# A helical minibinder against 6-O-methylguanine-DNA methyltransferase

The target is 6-O-methylguanine-DNA methyltransferase, a DNA repair protein, from the yeast family Metschnikowiaceae. The site combines its N-terminal segment with neighboring helices that display hydrophobic, basic and histidine side chains.

Target sequence: MSLSDSTKAFHLAVYSAVLQIPHGKVCSYGHIAYLISRPQNSRLVGYSLKHSHHILPQLDTTIPNLPWWRVVQSSGNIAIRDGDDRQASLLRQEGVVVERMKVDLDEFGWFPSEIDLDL

Starting 71-residue binder: SPNYVSDEEVERILRELMEGLAAGRDAEAARAFQELMEMMQDGQLSDSQEDAFMAVLDQLSEAELSMLLSQ

Backbone model:
Amino acid sequence: MSLSDSTKAFHLAVYSAVLQIPHGKVCSYGHIAYLISRPQNSRLVGYSLKHSHHILPQLDTTIPNLPWWRVVQSSGNIAIRDGDDRQASLLRQEGVVVERMKVDLDEFGWFPSEIDLDL
Amino acid sequence: SPNYVSDEEVERILRELMEGLAAGRDAEAARAFQELMEMMQDGQLSDSQEDAFMAVLDQLSEAELSMLLSQ
Repeated sequence: MSLSDSTKAFHLAVYSAVLQIPHGKVCSYGHIAYLISRPQNSRLVGYSLKHSHHILPQLDTTIPNLPWWRVVQSSGNIAIRDGDDRQASLLRQEGVVVERMKVDLDEFGWFPSEIDLDL
Repeated sequence: SPNYVSDEEVERILRELMEGLAAGRDAEAARAFQELMEMMQDGQLSDSQEDAFMAVLDQLSEAELSMLLSQ
């Protein structure tokens, strides 16, 4: 198996944290990494979310609607990917204002000091 | 720890990943992939080494990534 138990635990922690972001709020990749006690791994958080459709089947879990779109850069900028409108579109559907591919973190940010990782 | 894996070691493992993918040696490629992921997860890669690994991952096809994750 190419994914170790520790790597699977990392991804599950990321997804557990992201599931807790309230509707209409955003968090940052770095803060998710902080919340799961892996502050050095913000790039891996981004990777985990970008490829969640490939990773989730390997985790023996069912998360039907992972809100990956609620995670943005610490500046509030949305990462540009193929069809960069998709994340902005999903955020706007939740009432989040997105202008020039940026979200105002003072208004829409959700940055708790800790979370419960048991779902 | 601030003691990163050497650039030579990271380059060797990246080469094993790329060569394994090109040759269809899936188990070898997956082993290299997992080793780099664990190094990155454990903080053993510098920023430039992480950039190099992420650049390789960004170039993979959906089929290659699916294979690496499923091994």

All structures and outcomes here come from computation, and none reflects a measured affinity. Each design modifies the current lead, initially the starting binder. Target residues are always labeled as such; all others belong to the binder.

## The target's N-terminus and adjoining helices

The first design combines Q34→R, G43→E, S66→N and L68→N. Q34 hydrogen-bonds to target S4 and T7, L68 has a backbone hydrogen bond with target S2, and G43 and S66 only graze the surface. The combination is predicted to weaken binding greatly. No reliable binding mode emerges, so no single change can be blamed.

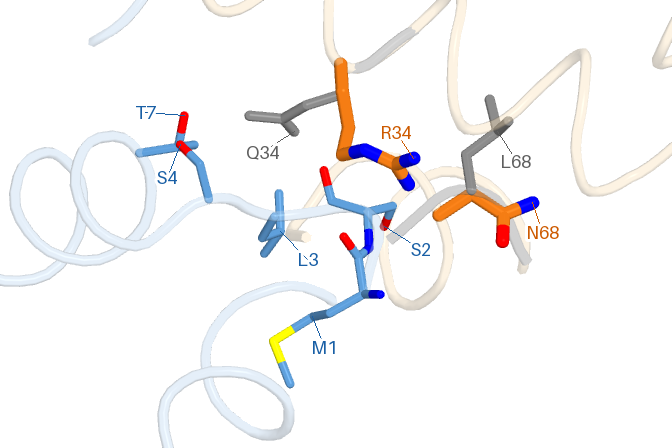
Q34→R and L68→N are overlaid on the earlier pose near target S2, S4 and T7, with old side chains gray, new ones orange and target residues blue. The close-ups each come from a single predicted structure, whose polar contacts are dashed; a bond that most other predictions lack is treated as absent in the text.

Q41→Y comes with L57→M. Q41 lies against target F10 and L44 and hydrogen-bonds to target T7 and the backbone of target S6, while L57 touches target Y47. The pair is predicted to be deleterious. M57 keeps its partner, and Y41 rests on target T7, F10 and L44 without hydrogen bonds. Its bulky ring may fit less well than glutamine.

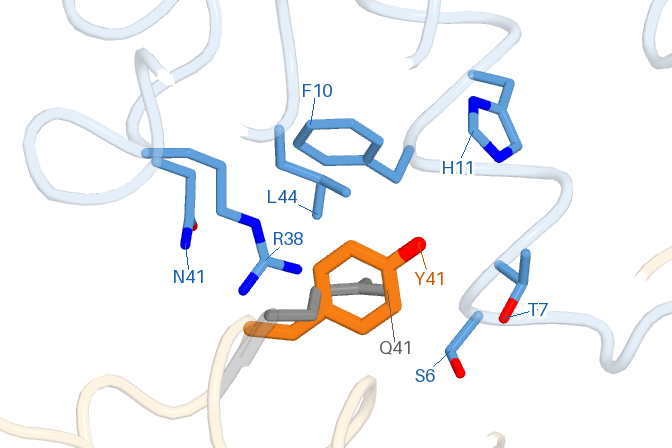
Q41→Y is shown among target S6, T7, F10 and L44.

D58→I and L69→M replace a salt bridge partner of target K50 and a leucine nestled against target L3, H54 and I55. Strong destabilization of the complex is predicted, and the binder's placement becomes uncertain. The lost charge pair, the altered hydrophobic shape or both could be responsible.

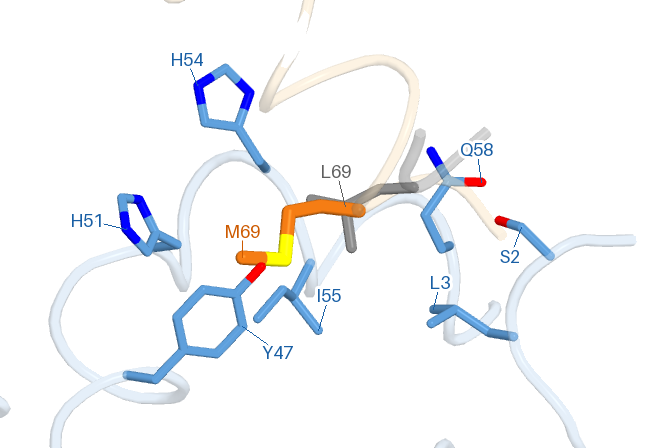
L69→M is overlaid on the earlier pose near target L3, H54 and I55.

## Helix 2 and the surface around target L44

M40→I alters a residue that touches target R43 and L44 and has a backbone hydrogen bond with target N41. It is predicted to weaken binding. Isoleucine keeps the latter two contacts but misses target R43, and Q41 loses its backbone bond with target N41. The shorter, branched side chain may give up packing that nothing in this design adequately replaces.

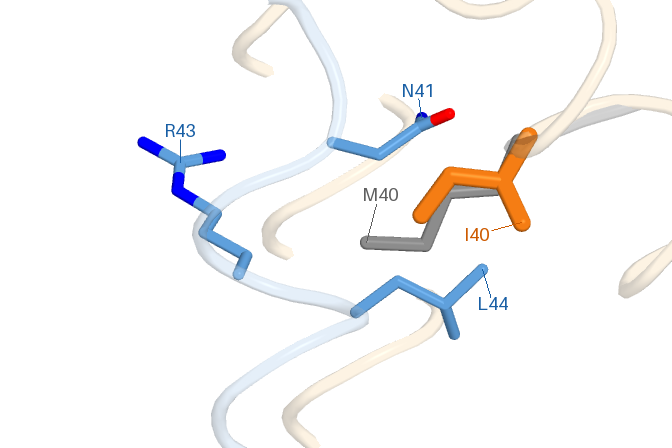
M40→I appears beside target N41, R43 and L44.

Another design pairs A27→E, at a position with no lasting target contact, with M37→Q, where methionine lies on target L44 and Y47. It is predicted to strengthen binding and becomes the current lead. E27 remains unengaged, while Q37 hydrogen-bonds to target H11. Matching an amide to the histidine ring is the likelier explanation, although this design does not separate the two changes.

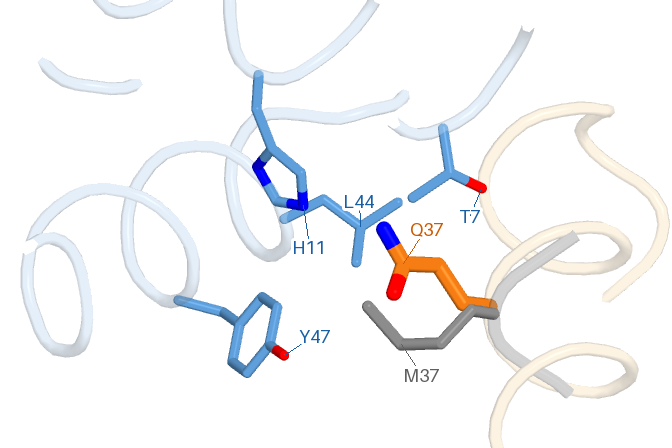
M37→Q is drawn with target T7, H11, L44 and Y47.

M40→N and Q41→I change neighbors that together cover target F10, R43 and L44, with Q41 also hydrogen-bonding to target T7. The predicted effect is neutral, and neither is kept. N40 retains only its backbone bond, I41 sits against target T7, F10 and L44, and M54 reaches target L44. Hydrophobic packing may offset the lost interactions, which include the D58 salt bridge.

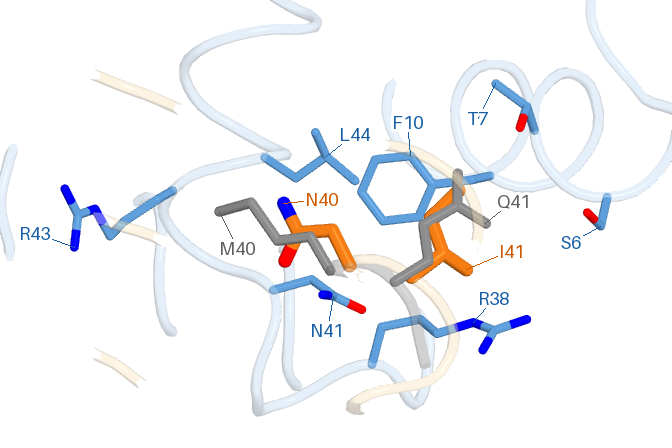
Q41→I and M40→N are shown near target T7, F10, N41 and L44.

## Target H54, target R43 and the N-terminal edge

In helix 4, E62→D shortens a side chain that hydrogen-bonds to target H53 and H54. This change is predicted to stabilize the complex and is carried forward. D62 gives up those bonds but still touches target H54, which gains packing from L65 and a hydrogen bond from S66. The shorter acid probably lets its neighbors settle around the histidine.

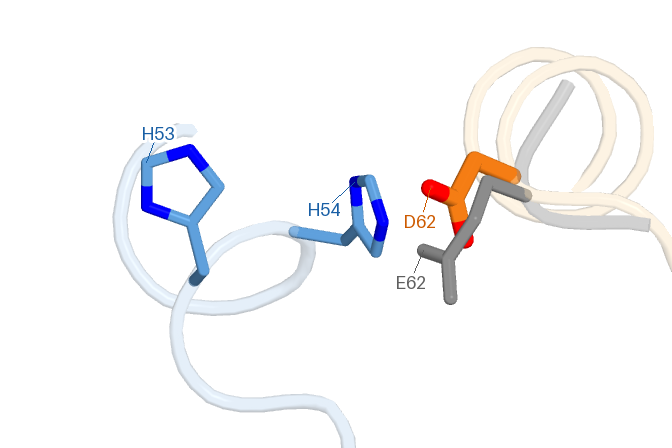
E62→D appears with target H53 and H54.

D47→Y puts a ring on helix 3 where aspartate only brushes target R43. Predicted binding is essentially unchanged, so D47 stays. The tyrosine gains packing and a backbone hydrogen bond with target R43, but M54 loses its contact there, suggesting an even trade.

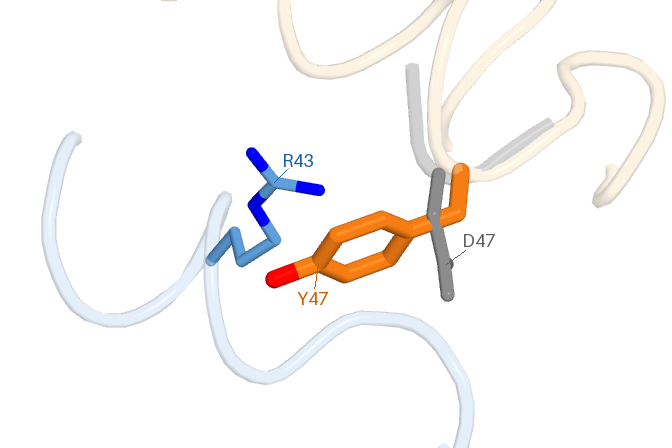
The binder's D47→Y is drawn beside target R43.

Q34→M changes a residue that, in the current lead, leans on target L3. It is predicted to be neutral and is not adopted. Methionine also reaches target M1 and T7; the contacts do not explain why this brings no benefit.

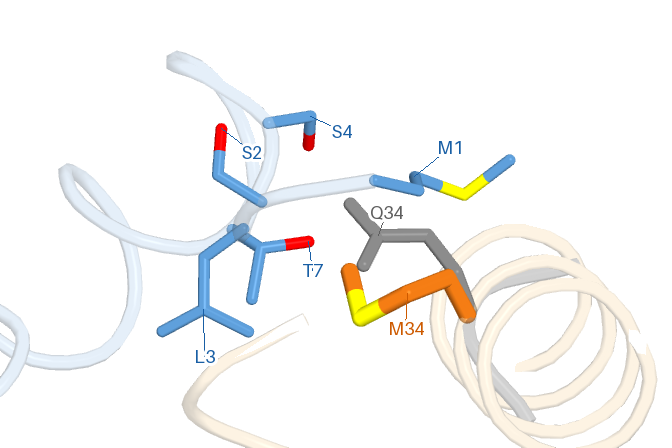
Q34→M is shown near target M1, L3 and T7.

## The center, around target Y47 and H11

A30→G, L57→Y, D62→N and S70→R arrive together. L57 touches target Y47 and D62 touches target H54, whereas A30 and S70 make little or no contact. The set is predicted to be strongly deleterious. Y57 lies on target H51 instead, and although N62 hydrogen-bonds to target H54, helix 2 loses its bonds to target S4, T7 and H11. The large ring may shift the binder, or glycine may loosen helix 2.

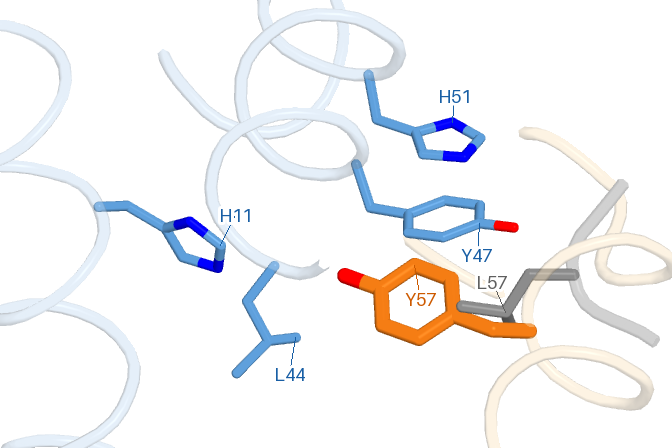
L57→Y appears among target H11, L44, Y47 and H51.

The next design combines Q34→I, M40→I, M54→L and L57→A. Beforehand, Q34 contacts target L3, both methionines contact target R43, M40 also meets target L44, and L57 meets target Y47. These changes are predicted to be beneficial, and all four enter the current lead. I34 and A57 keep their partners, L54 spans target R43 and Y47, and I40 again misses target R43. F33 now reaches target Y47, and Q37 reaches target L44. A smaller residue at 57 may allow a closer fit, but the credit belongs to the group, which includes a change that was unfavorable alone.

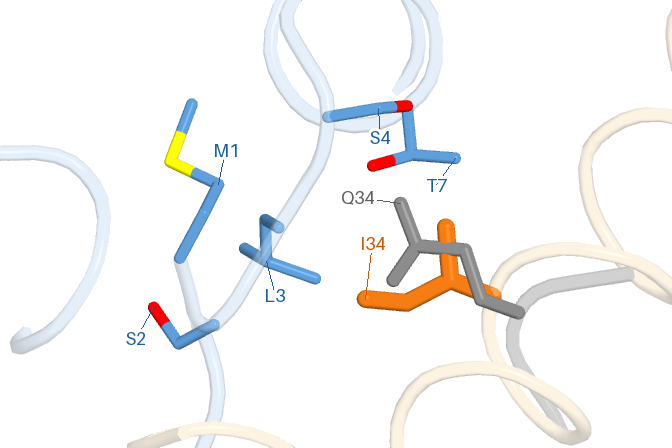
Q34→I is drawn near target L3, S4 and T7.

Q37→M restores the starting residue where glutamine touches target T7 and L44 and hydrogen-bonds to target H11. Binding is predicted to weaken sharply. Of those partners, methionine keeps only target L44. Because this change stands alone, it supports the inference that the bond to target H11 matters.

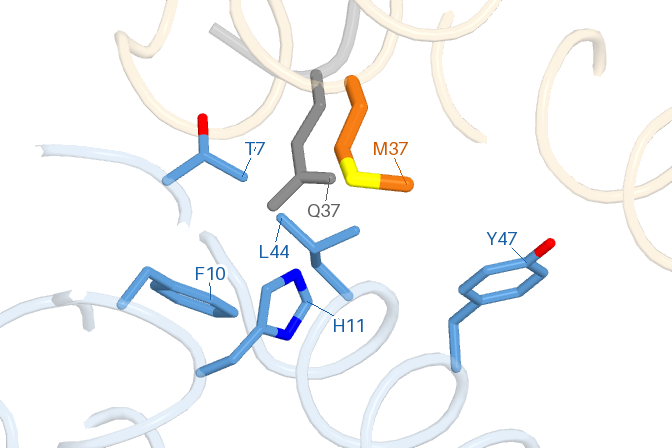
Q37→M is shown with target T7, H11 and L44.

## The binder's loops and flanking helices

L60→N and S61→A alter the loop between helices 3 and 4, where neither residue steadily contacts the target. They are predicted to destabilize the complex markedly. A61 meets target H51, but L69 leaves target H54 and Q71 loses its backbone pairing with target S2. The original loop may help position helix 4.

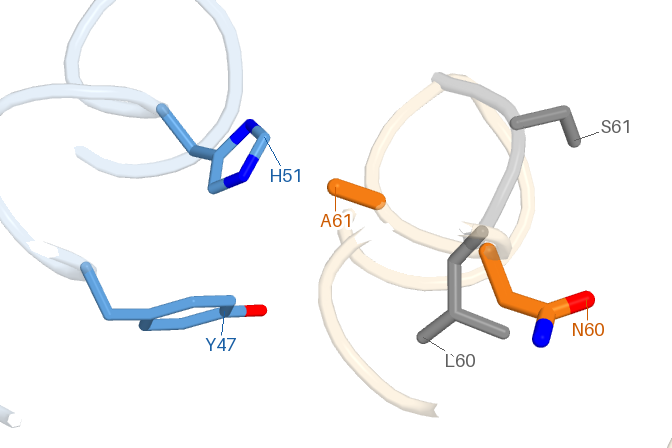
S61→A and L60→N appear near target Y47 and H51, with the old binder overlaid on the new pose.

E38→Q, I40→N, L54→Y and Q71→S span the interface. E38 hydrogen-bonds to target S4, I40 covers target L44, L54 contacts target R43 and Y47, and Q71 pairs with the backbone of target M1 and S2. Much weaker binding is predicted, with no dependable arrangement of the two proteins. Crowding at 54 and lost hydrophobic surface at 40 are possible causes.

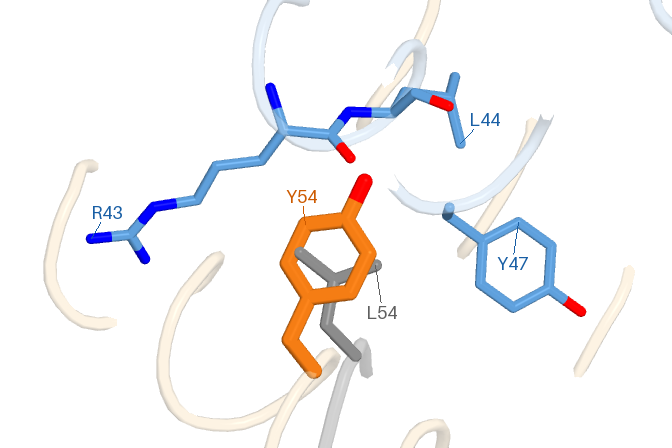
L54→Y is drawn with target R43, L44 and Y47.

Q41→A trims the side chain lying against target T7, F10 and L44, while L65→Y enlarges the one against target H51 and H54. This pair is predicted to be highly deleterious. The binding geometry is unresolved, though a cavity at one position or a clash at the other is plausible.

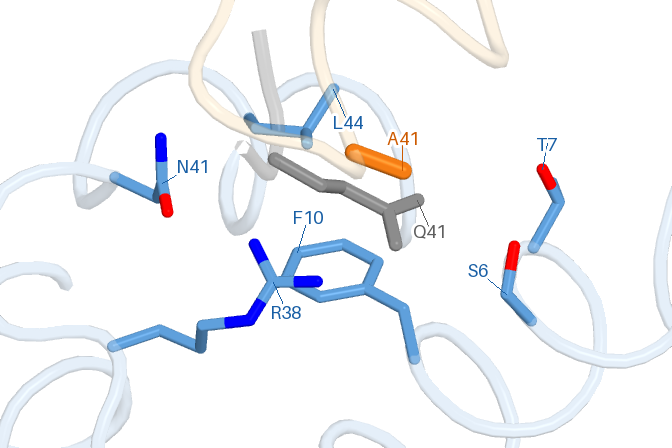
Q41→A is shown among target S6, T7, F10 and L44.

D47→L, L54→R, L65→M and L68→A are tried together. D47 forms a salt bridge with target R43, L54 touches that same arginine, L65 meets target H51 and H54, and L68 has no persistent partner. The design is predicted to destabilize the complex severely and cannot be placed reliably. Removing an acid and adding a positive charge beside target R43 may cause repulsion.

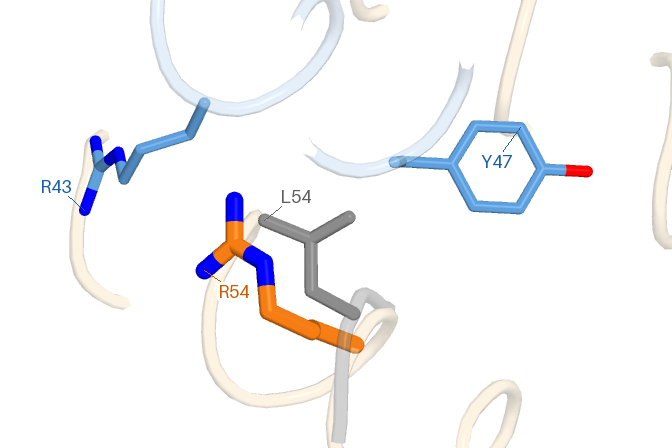
L54→R is overlaid on the earlier pose beside target R43 and Y47.

S46→N changes a loop residue with no regular target contact. It is predicted to be neutral, and the current lead stands. N46 is likewise unengaged, which probably explains the tolerance, although L68 and Q71 gain backbone hydrogen bonds with target S2.

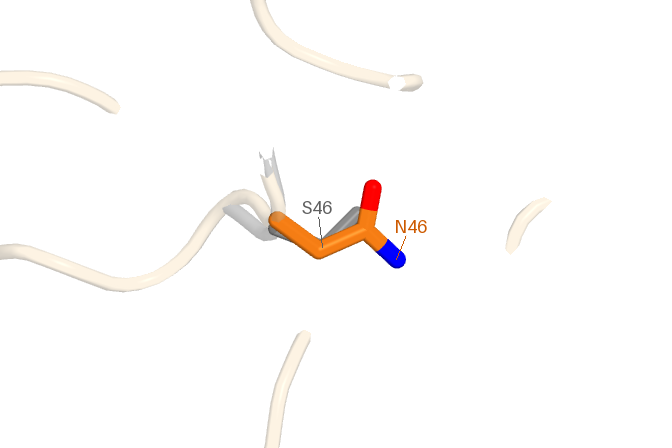
S46→N is shown with no target residue near enough to draw.

## The interface as a whole

The best design carries A27→E, Q34→I, M37→Q, M40→I, M54→L, L57→A and E62→D. Its interface is modelled with confidence, and it is predicted to bind far more strongly than the starting binder.

Final sequence: SPNYVSDEEVERILRELMEGLAAGRDEEAARAFIELQEMIQDGQLSDSQEDAFLAVADQLSDAELSMLLSQ

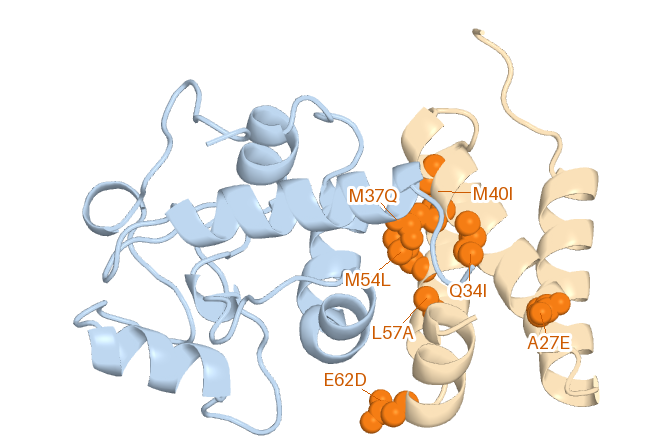
The final complex shows the target in pale blue and the binder in pale orange, with side chains that differ from the start as orange spheres.

On helix 2, the predictions favor glutamine at 37 to pair with target H11, the preference with the clearest support. Position 41 accepts a medium-sized side chain against target F10 and L44, while 34 is fairly tolerant. Around target Y47, the favored combination is F33, L54 and a small A57. Acids at 47, 50 and 51 complement target R43, and D58 faces target K50. On helix 4, aspartate is preferred to glutamate at 62, with leucines at 65 and 69 flanking target H54; beyond them, the Q71 backbone pairs with the target's N-terminus.

The predictions argue against methionine at 37. With less certainty, because these changes come in combinations, they also disfavor tyrosine at 41, 54, 57 or 65, alanine at 41, positive charge near target R43, and disturbance of the loop at 60 and 61.